# Changing a minibinder against an anti-sigma factor antagonist

The target is an anti-sigma factor antagonist.

Target sequence: MIVRPRNEATPRSGRNAMDMTTERKDGVLAASIGGRIDGTNSAEFEQAIRTAVQDDDRAVIVDLEQLSYISSAGLRAVLLTAKYLSNQGAKFALCSLTGPIREVFEVSGFDKIIAIHGSRADALADVTA

Starting binder: PPGLSPEEREKFIQELAKEMVKVVREEKGDSKEAIEEFLKKFDGASDEFKEAVLKQAAKERRERAAQ

Computed backbone of the complex, before any changes:
């Protein structure tokens, strides 16, 4: 699991690797997630977000444009992250889901309990309103 | 890639239900009351998911009682 800033290359395991890059501006942390989230790395996803967020961040946006796969364990990790941030008083939104990824959320109905936007710009507008 | 087949959708929901029962069991145990309390927190989730969680938890309780 790699969190910004990246000073060293970290070896990635196989085709199940996930990467994360972050940006922060005006108390909003934006995390771009690429690759896959599954049972082998879902705890790492949760920990990476917790490590990246600062006490004075008011919102977190997770951009899934580059995500190709999410398992049930991955969806659980996203939901627990949303709950964690809510308990911290921070807003949380997802954005840029591809069709297959969006379908995973829609099958469970979790798209009705987690804010999802078509673009990072829309997510940013939502969480800073 | 193409959307989920009906079999893939059902398998995904069943796997997700197993994940959520584990969460509840580790936090509060998996009694019917604990599961129902958990599901109230996810009121927006689909009926298919909620039913799968209830059925999975009941199945696990029956399996423990039969041992």
């Amino acid at each position: 699991m790699i969190v910004r800033p990246r000073n060293e290359a970290t070896p990635r395991s196989g085709r199940n690797a996930m990467d994360m890059t972050t940006e922060r501006k005006d108390g909003v942390l934006a995390a771009s997630i690429g690759g896959r989230i599954d049972g082998t790395n879902s705890a790492e996803f949760e920990q990476a977000i917790r490590t990246a967020v600062q006490d004075d961040d008011r919102a977190v946006i997770v951009d899934l444009e580059q995500l190709s796969y999410i398992s049930s364990a991955g969806l659980r990790a996203v939901l627990l992250t949303a709950k964690y941030l809510s308990n911290q008083g921070a807003k949380f939104a997802l954005c840029s889901l591809t069709g297959p990824i969006r379908e995973v959320f829609e099958v469970s109905g979790f798209d009705k309990i987690i804010a999802i936007h078509g673009s990072r710009a829309d997510a940013l507008a939502d969480v800073t309103a | 890639p193409p959307g989920l087949s009906p079999e893939e959708r059902e398998k995904f929901i069943q796997e997700l239900a197993k994940e959520m029962v584990k969460v509840v069991r580790e936090e509060k145990g998996d009694s019917k009351e604990a599961i129902e309390e958990f599901l109230k927190k996810f009121d927006g989730a689909s009926d298919e998911f909620k039913e799968a969680v209830l059925k999975q938890a009941a199945k696990e309780r029956r399996e423990r009682a039969a041992q």

All structures and outcomes here are computed, and none has been checked by experiment.

## Mutant 1: L16I, A45L

Q: The parent, meaning the best design so far, is the starting binder. Its L16, in helix 1, rests against target S72, L75 and F110, and its loop residue A45 also meets F110. Would ordering L16I with A45L give me a better binder?

A: No, a worse one is predicted. I16 loses target F110, while L45 keeps it and adds I113. These mixed contacts do not settle which change hurts.

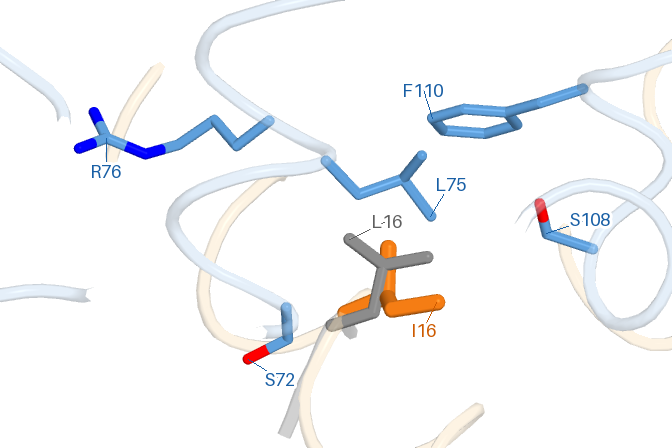
L16I near target S72, L75 and F110, with the old side chain gray, the new one orange and target residues blue. Only one of the repeated predictions is pictured each time, with dashes for its possible hydrogen bonds; the description keeps to bonds found in a majority of the models.

## Mutant 2: G3K, L4R, V23S

Q: In the opening loop, G3 grazes target E103, while L4 lies against it and makes a backbone hydrogen bond. V23 in helix 1 touches target R76 and L80. Are G3K, L4R and V23S an upgrade?

A: No, a predicted downgrade. R4 adds a salt bridge to target E103. S23 hydrogen-bonds to target R76 but leaves L80, and binder E19 loses its salt bridge to R76. The losses may outweigh the new polar contacts.

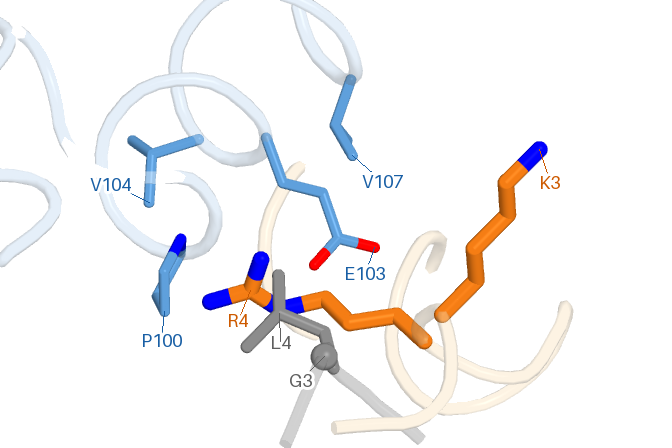
L4R and G3K beside target P100, E103 and V107.

## Mutant 3: F12S, V23T

Q: F12 in helix 1 nestles among target S71, S72, L75 and V104, and V23 meets target R76 and L80. What would you expect F12S and V23T to do to binding?

A: Probably weaken it. The mutant cannot be placed reliably on the target, so its contacts are unknown. Replacing a buried ring with a small polar group is a plausible cause.

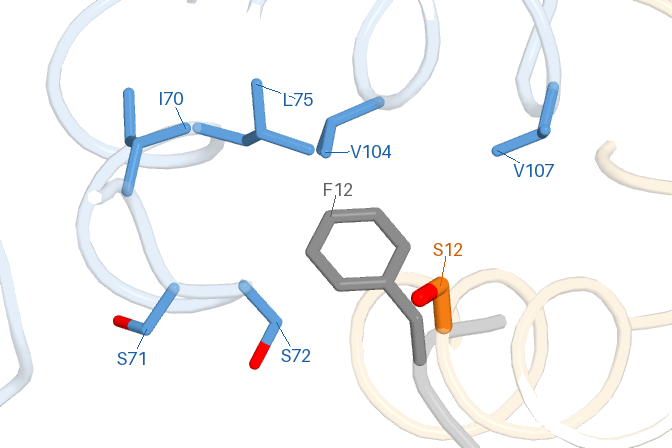
F12S among target S71, S72, L75 and V104.

## Mutant 4: E15D, L16V

Q: In helix 1, E15 only brushes target S72, while L16 reaches target S72, L75 and F110. Should I expect E15D and L16V to leave binding intact, or change it?

A: Expect a change for the better, and this mutant becomes the parent. The contacts do not explain the gain: D15 still brushes target S72, and V16 keeps only S72. Binder S46 also loses its backbone bond to target S108, and binder F49 leaves target F110.

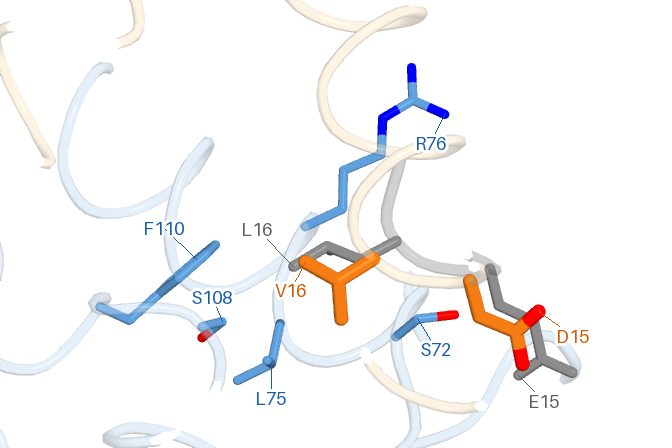
L16V and E15D near target S72, L75 and F110.

## Mutant 5: E19N, K41E, F42Y

Q: E19 in helix 1 touches target S72 and A73 and salt-bridges R76. In helix 2, K41 sits near the similarly charged target K83, and F42 covers target G109, F110 and I113. Is binding preserved, improved or reduced after E19N, K41E and F42Y?

A: Reduced, in the prediction. E41 gains a salt bridge to target K83, but binder E27 loses its own. N19 trades its salt bridge for hydrogen bonds to target S72 and R76. Y42 lies on target L79 and I113, and both it and binder M20 leave F110, which may cost nonpolar burial.

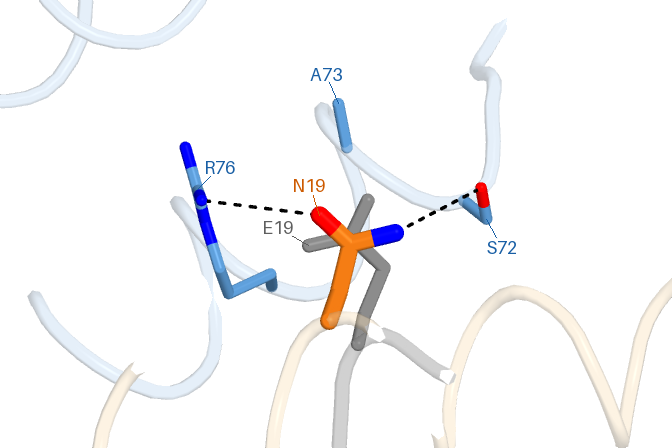
E19N beside target S72, A73 and R76.

## Mutant 6: D15T, M20D, E26F

Q: Along helix 1, D15 skims target S72, M20 lies across target R76, L79 and F110, and E26 salt-bridges R76. Would D15T, M20D and E26F give me a better binder?

A: No, a far worse one is predicted, with no dependable binding arrangement. Aspartate probably puts a charge against the nonpolar surface that methionine covers, and F26 cannot form a salt bridge.

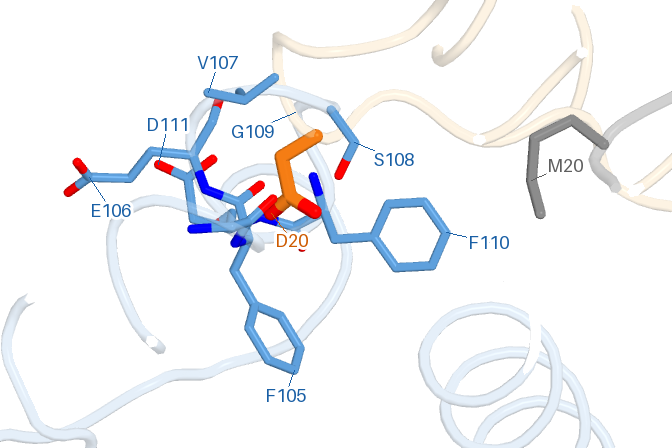
M20D, with the mutant laid onto the parent's pose, near target V107, S108 and F110.

## Mutant 7: K41L, F42H

Q: In helix 2, K41 faces the positive target K83, and F42 rests on target G109, F110 and I113. Is K41L with F42H an upgrade over the parent?

A: No, it is a computed downgrade. L41 removes the charge conflict but finds no lasting contact, and H42 keeps only target I113. The smaller, more polar ring probably suits this greasy patch less well.

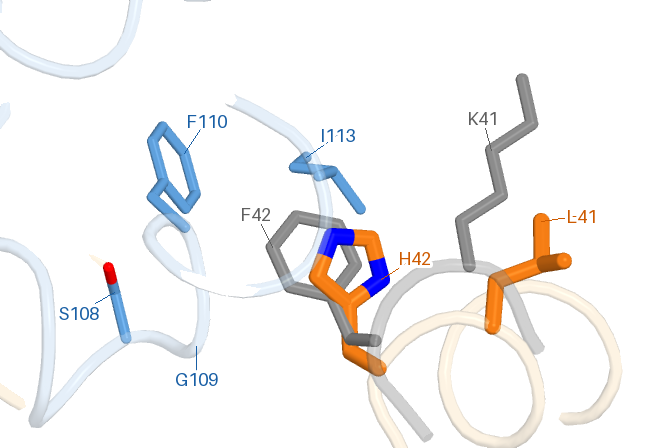
F42H and K41L near target G109, F110 and I113.

## Mutant 8: F12I, M20W

Q: On helix 1, F12 contacts target S71, S72, L75 and V104, and M20 contacts target R76, L79 and F110. What would you expect from F12I and M20W?

A: Probably much weaker binding. I12 touches only target V104 and V107, W20 keeps only target L79, and binder F42 loses target F110. Both replacements are hydrophobic, which suggests that shape matters too.

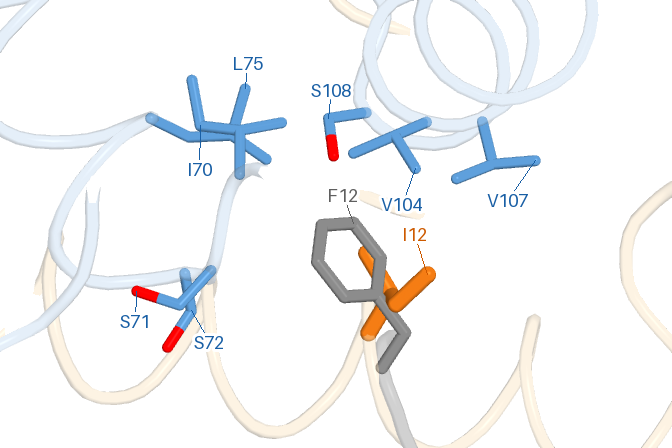
F12I among target S72, L75, V104 and V107.

## Mutant 9: P2R, G3N, F42L

Q: In the opening loop, P2 has no lasting contact and G3 grazes target E103. F42 in helix 2 covers target G109, F110 and I113. Should P2R, G3N and F42L leave binding intact?

A: Expect a change for the worse. R2 and N3 merely brush target E103, and binder L4 stops nestling against it. L42 retains only target I113, so leucine may be too small to stand in for the ring.

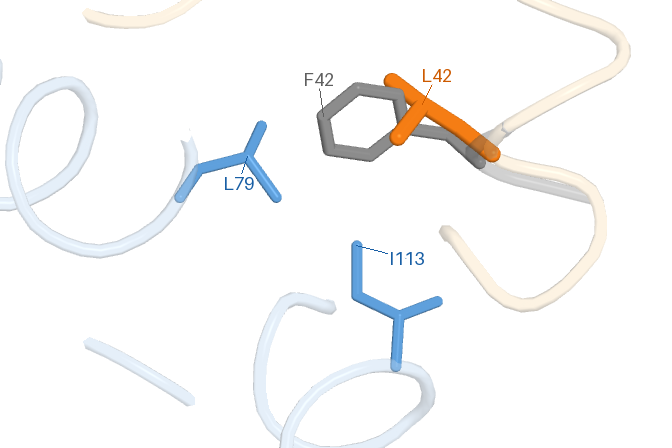
F42L near target L79 and I113, with the parent laid onto the mutant's pose.

## Mutant 10: L4I, F38I, G44S

Q: Loop residue L4 leans on target E103 and bonds to it through the backbone. In helix 2, F38 meets target L79 and G44 skims target K112. Is binding preserved, improved or reduced following L4I, F38I and G44S?

A: Greatly reduced, by prediction, and the complex is too uncertain to read contacts from. Losing an aromatic ring and a glycine could disturb helix 2 and the turn after it, but no change is tested alone.

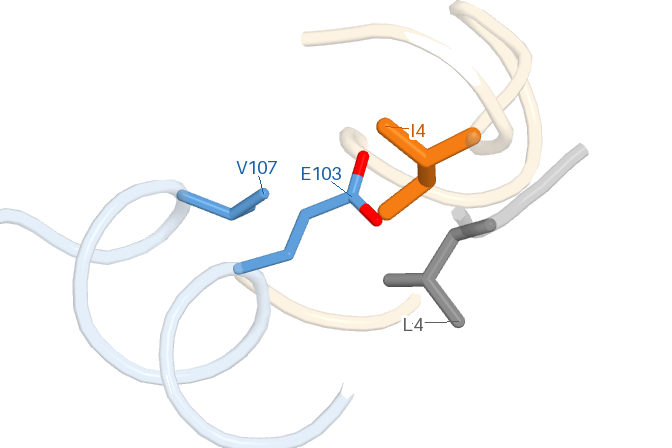
L4I beside target E103 and V107.

## Mutant 11: F12V, F42L, S46T

Q: F12 in helix 1 meets target S71, S72, L75 and V104, and F42 in helix 2 meets target G109, F110 and I113. Loop residue S46 grazes target V107. Are F12V, F42L and S46T an upgrade?

A: No, a predicted downgrade. V12 touches target V104 and V107, L42 keeps only target F110, and T46 remains marginal. Binder V16 gains target L75, but that apparently cannot make up for two missing rings.

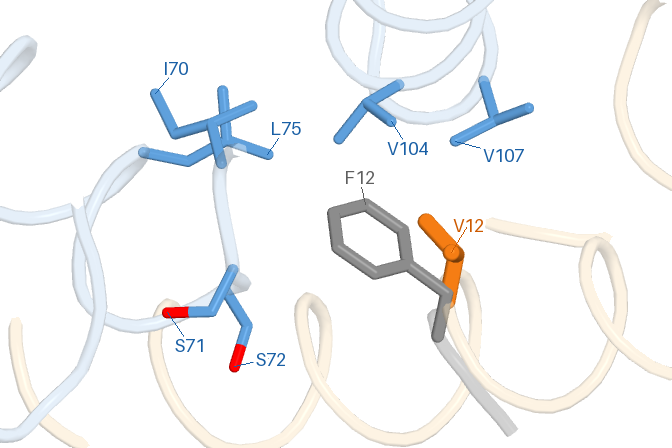
F12V among target S71, L75, V104 and V107.

## Mutant 12: E19S, E27P, F49Y

Q: In helix 1, E19 salt-bridges target R76 and E27 salt-bridges target K83. F49 in helix 3 rests on target S108. What should E19S, E27P and F49Y do to binding, if anything?

A: Probably weaken it greatly. No trustworthy placement emerges. Two charge partners are removed, and proline, which lacks a backbone NH, may also distort the helix.

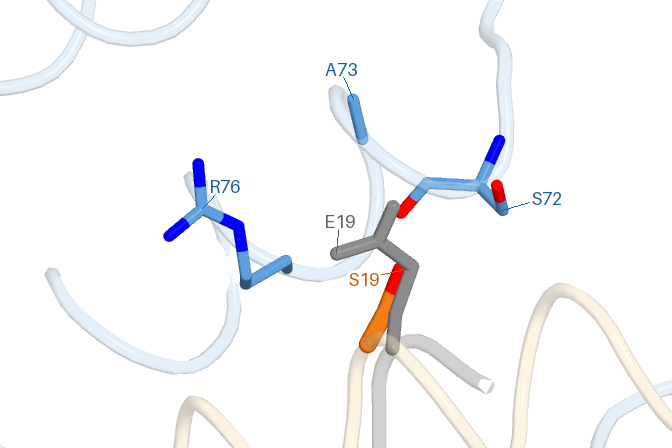
E19S beside target S72, A73 and R76.

## Mutant 13: I35G, K41I, F49L

Q: In helix 2, I35 has no lasting target contact and K41 lies near target K83. F49 in helix 3 touches target S108. Should I expect I35G, K41I and F49L to change binding?

A: Yes, expect it to worsen. G35 and I41 make no stable contact, and L49 reaches target S108 and F110. Binder F12 loses target S71, though binder F42 and S46 gain contacts. The interface offers little explanation, but glycine may loosen the binder's own fold.

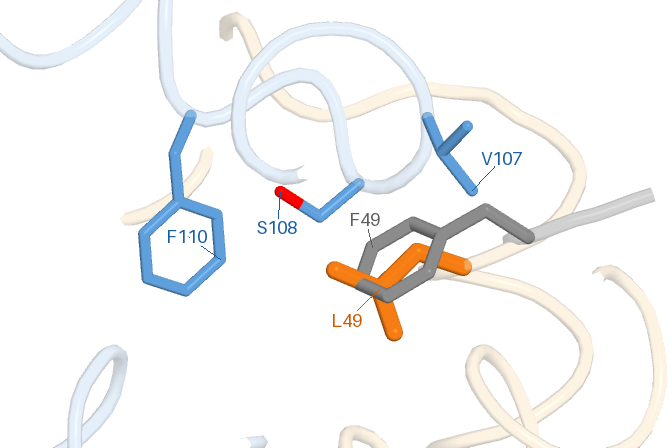
F49L near target V107, S108 and F110.

## Mutant 14: E27R, F38W, F42I

Q: E27 in helix 1 pairs with target K83. In helix 2, F38 touches target L79, and F42 covers target G109, F110 and I113. Is binding preserved, improved or reduced after E27R, F38W and F42I?

A: Sharply reduced, as modelled. R27 gives up the salt bridge and only skims target L80, W38 has no lasting contact, and I42 keeps just target I113. Binder M20 also leaves target F110. Poorer charge pairing and poorer fit probably add up.

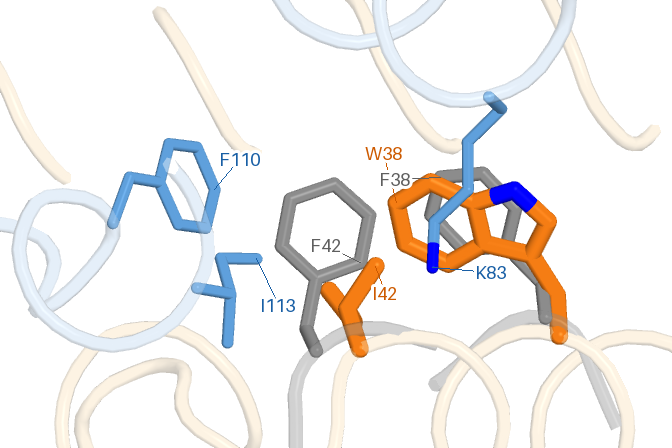
F42I and F38W near target K83, F110 and I113, with the parent laid onto the mutant's pose.

## Mutant 15: D15E, K22R, F42H

Q: In helix 1, D15 brushes target S72 and K22 brushes target R76. F42 in helix 2 lies on target G109, F110 and I113. Would ordering D15E, K22R and F42H give me a better binder?

A: No, a worse one is expected. E15 stays peripheral, R22 has no stable contact, and binder M20 loses target L79. H42 again holds only target I113, adding to the suspicion that histidine fits poorly.

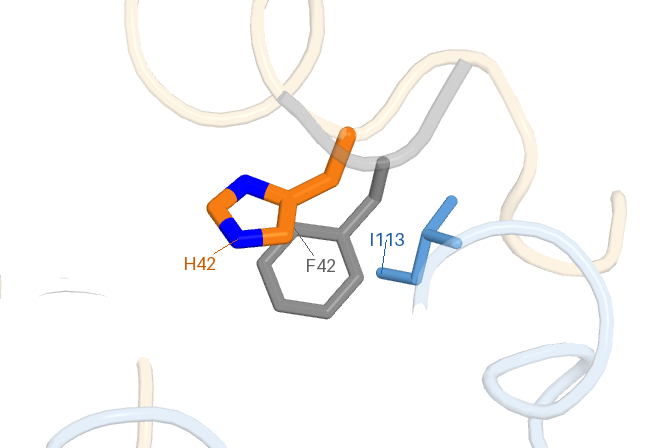
F42H beside target I113, with the parent laid onto the mutant's pose.

## Mutant 16: D30K, A45F, F49L

Q: D30 in helix 1 has no lasting contact. Loop residue A45 just reaches target S108, G109 and K112, and F49 in helix 3 rests on S108. Are D30K, A45F and F49L an upgrade?

A: Yes, a predicted upgrade, and all three pass into the new parent. F45 covers target F110 and I113, while binder F42 leaves F110 and gains target L79 and K83. L49 keeps target S108, binder S46 hydrogen-bonds to the backbone of target V107, and K30 stays clear. The new ring plausibly fills space that alanine leaves open, although its effect is not isolated.

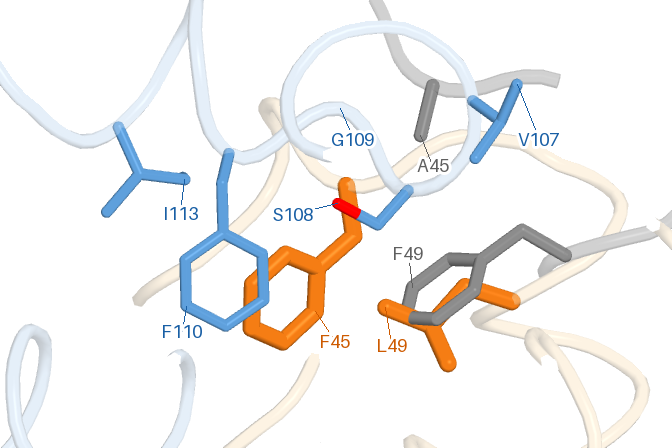
A45F and F49L near target S108, F110 and I113.

## Mutant 17: I13L, K41I

Q: I13 in helix 1 touches target V107, and K41 in helix 2 still sits near the positive target K83. What would you expect I13L and K41I to do to binding?

A: Probably nothing, so the parent stays. L13 keeps target V107, I41 meets target L79 and I113, and binder E37 salt-bridges target K83. However, binder F38 and F42 both leave L79, and F42 leaves K83, so gains and losses may cancel.

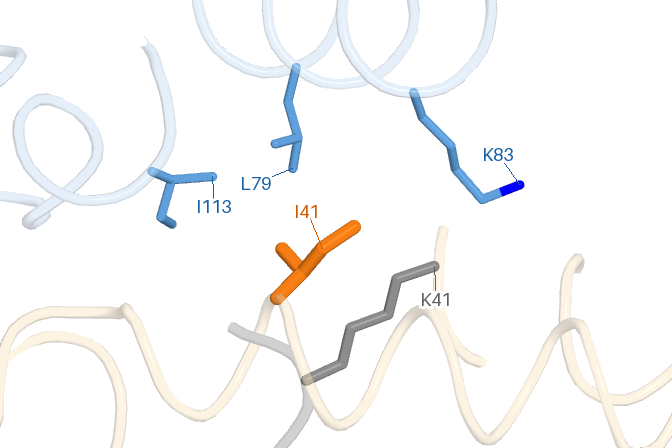
K41I among target L79, K83 and I113.

## Mutant 18: P1S, V16L, K41I

Q: P1, at the chain's tip, has no lasting contact. V16 in helix 1 touches only target S72, and K41 in helix 2 neighbors target K83. Should I expect P1S, V16L and K41I to leave binding intact, or change it?

A: Expect a change for the better, making this the parent. L16 reaches target S72, L75 and F110, I41 rests on target L79, and S1 stays free. Binder E37 again pairs with target K83. Since K41I brings no net gain alongside I13L, leucine's longer reach is a tempting explanation. Yet the reverse change is part of the improved mutant 4, so any benefit probably depends on its surroundings.

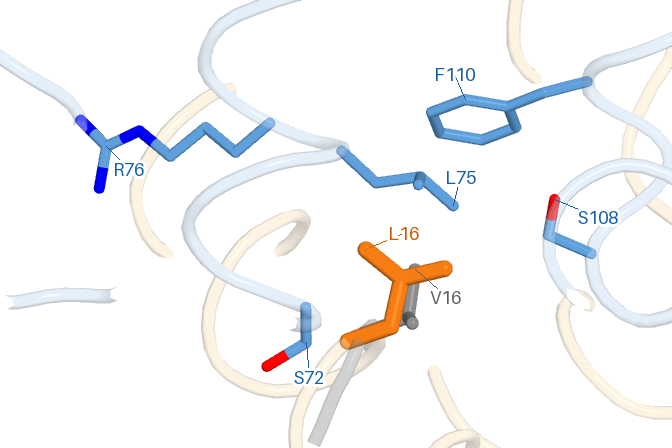
V16L near target S72, L75 and F110.

## Mutant 19: D15H, M20L

Q: In helix 1, D15 grazes target S72, and M20 spans target R76, L79 and F110. Is binding preserved, improved or reduced following D15H and M20L?

A: Greatly reduced, in the prediction. H15 still only grazes target S72, while L20 loses target R76 and F110 and hardly reaches L79. Methionine's long, flexible chain probably fits where branched leucine cannot, though D15H may contribute.

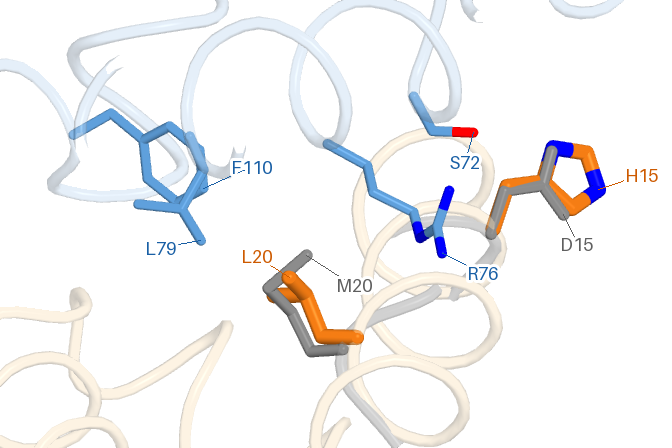
M20L and D15H near target S72, R76, L79 and F110.

## The final design

The best design overall is mutant 18, which is predicted to bind far better than the start and has a confidently modelled interface. It carries P1S, E15D, D30K, K41I, A45F and F49L, with position 16 back to leucine.

Final sequence: SPGLSPEEREKFIQDLAKEMVKVVREEKGKSKEAIEEFLKIFDGFSDELKEAVLKQAAKERRERAAQ

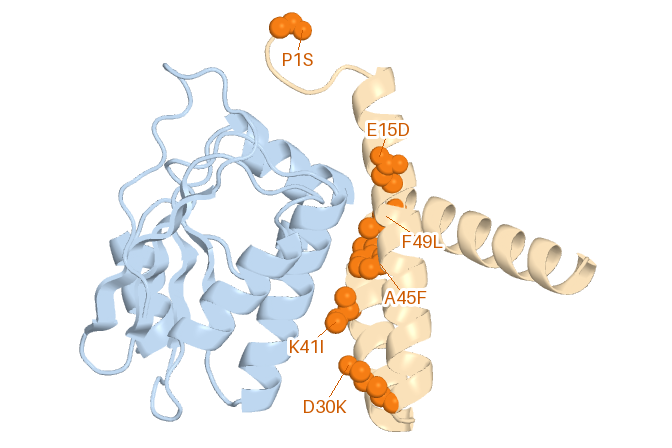
The final complex, with the target pale blue, the binder pale orange and side chains that differ from the start as orange spheres.

## What this target wants from a binder

The predictions favor well-fitted nonpolar side chains over target L75, L79, V104, V107, F110 and I113. Binder helix 1 supplies an aromatic F12, a flexible M20, V23, and aliphatic residues at 13 and 16. Beyond it, the favored combination keeps F38 and F42 and adds I41, a loop ring at F45 and L49.

Around this patch, they favor acidic partners for the target's positive charges: binder E19 and E26 for target R76, and binder E27 and E37 for target K83. Hydrogen bonds join binder L4 to target E103, and binder S46 to target V107 and S108.

They disfavor mutants that shrink F12, replace M20, F38 or F42 even with other hydrophobic residues, remove the acids at 19 or 27, or put proline or glycine into a helix. Because every mutant combines changes, these preferences are inferences, best supported at positions 12, 20 and 42, where several different replacements agree.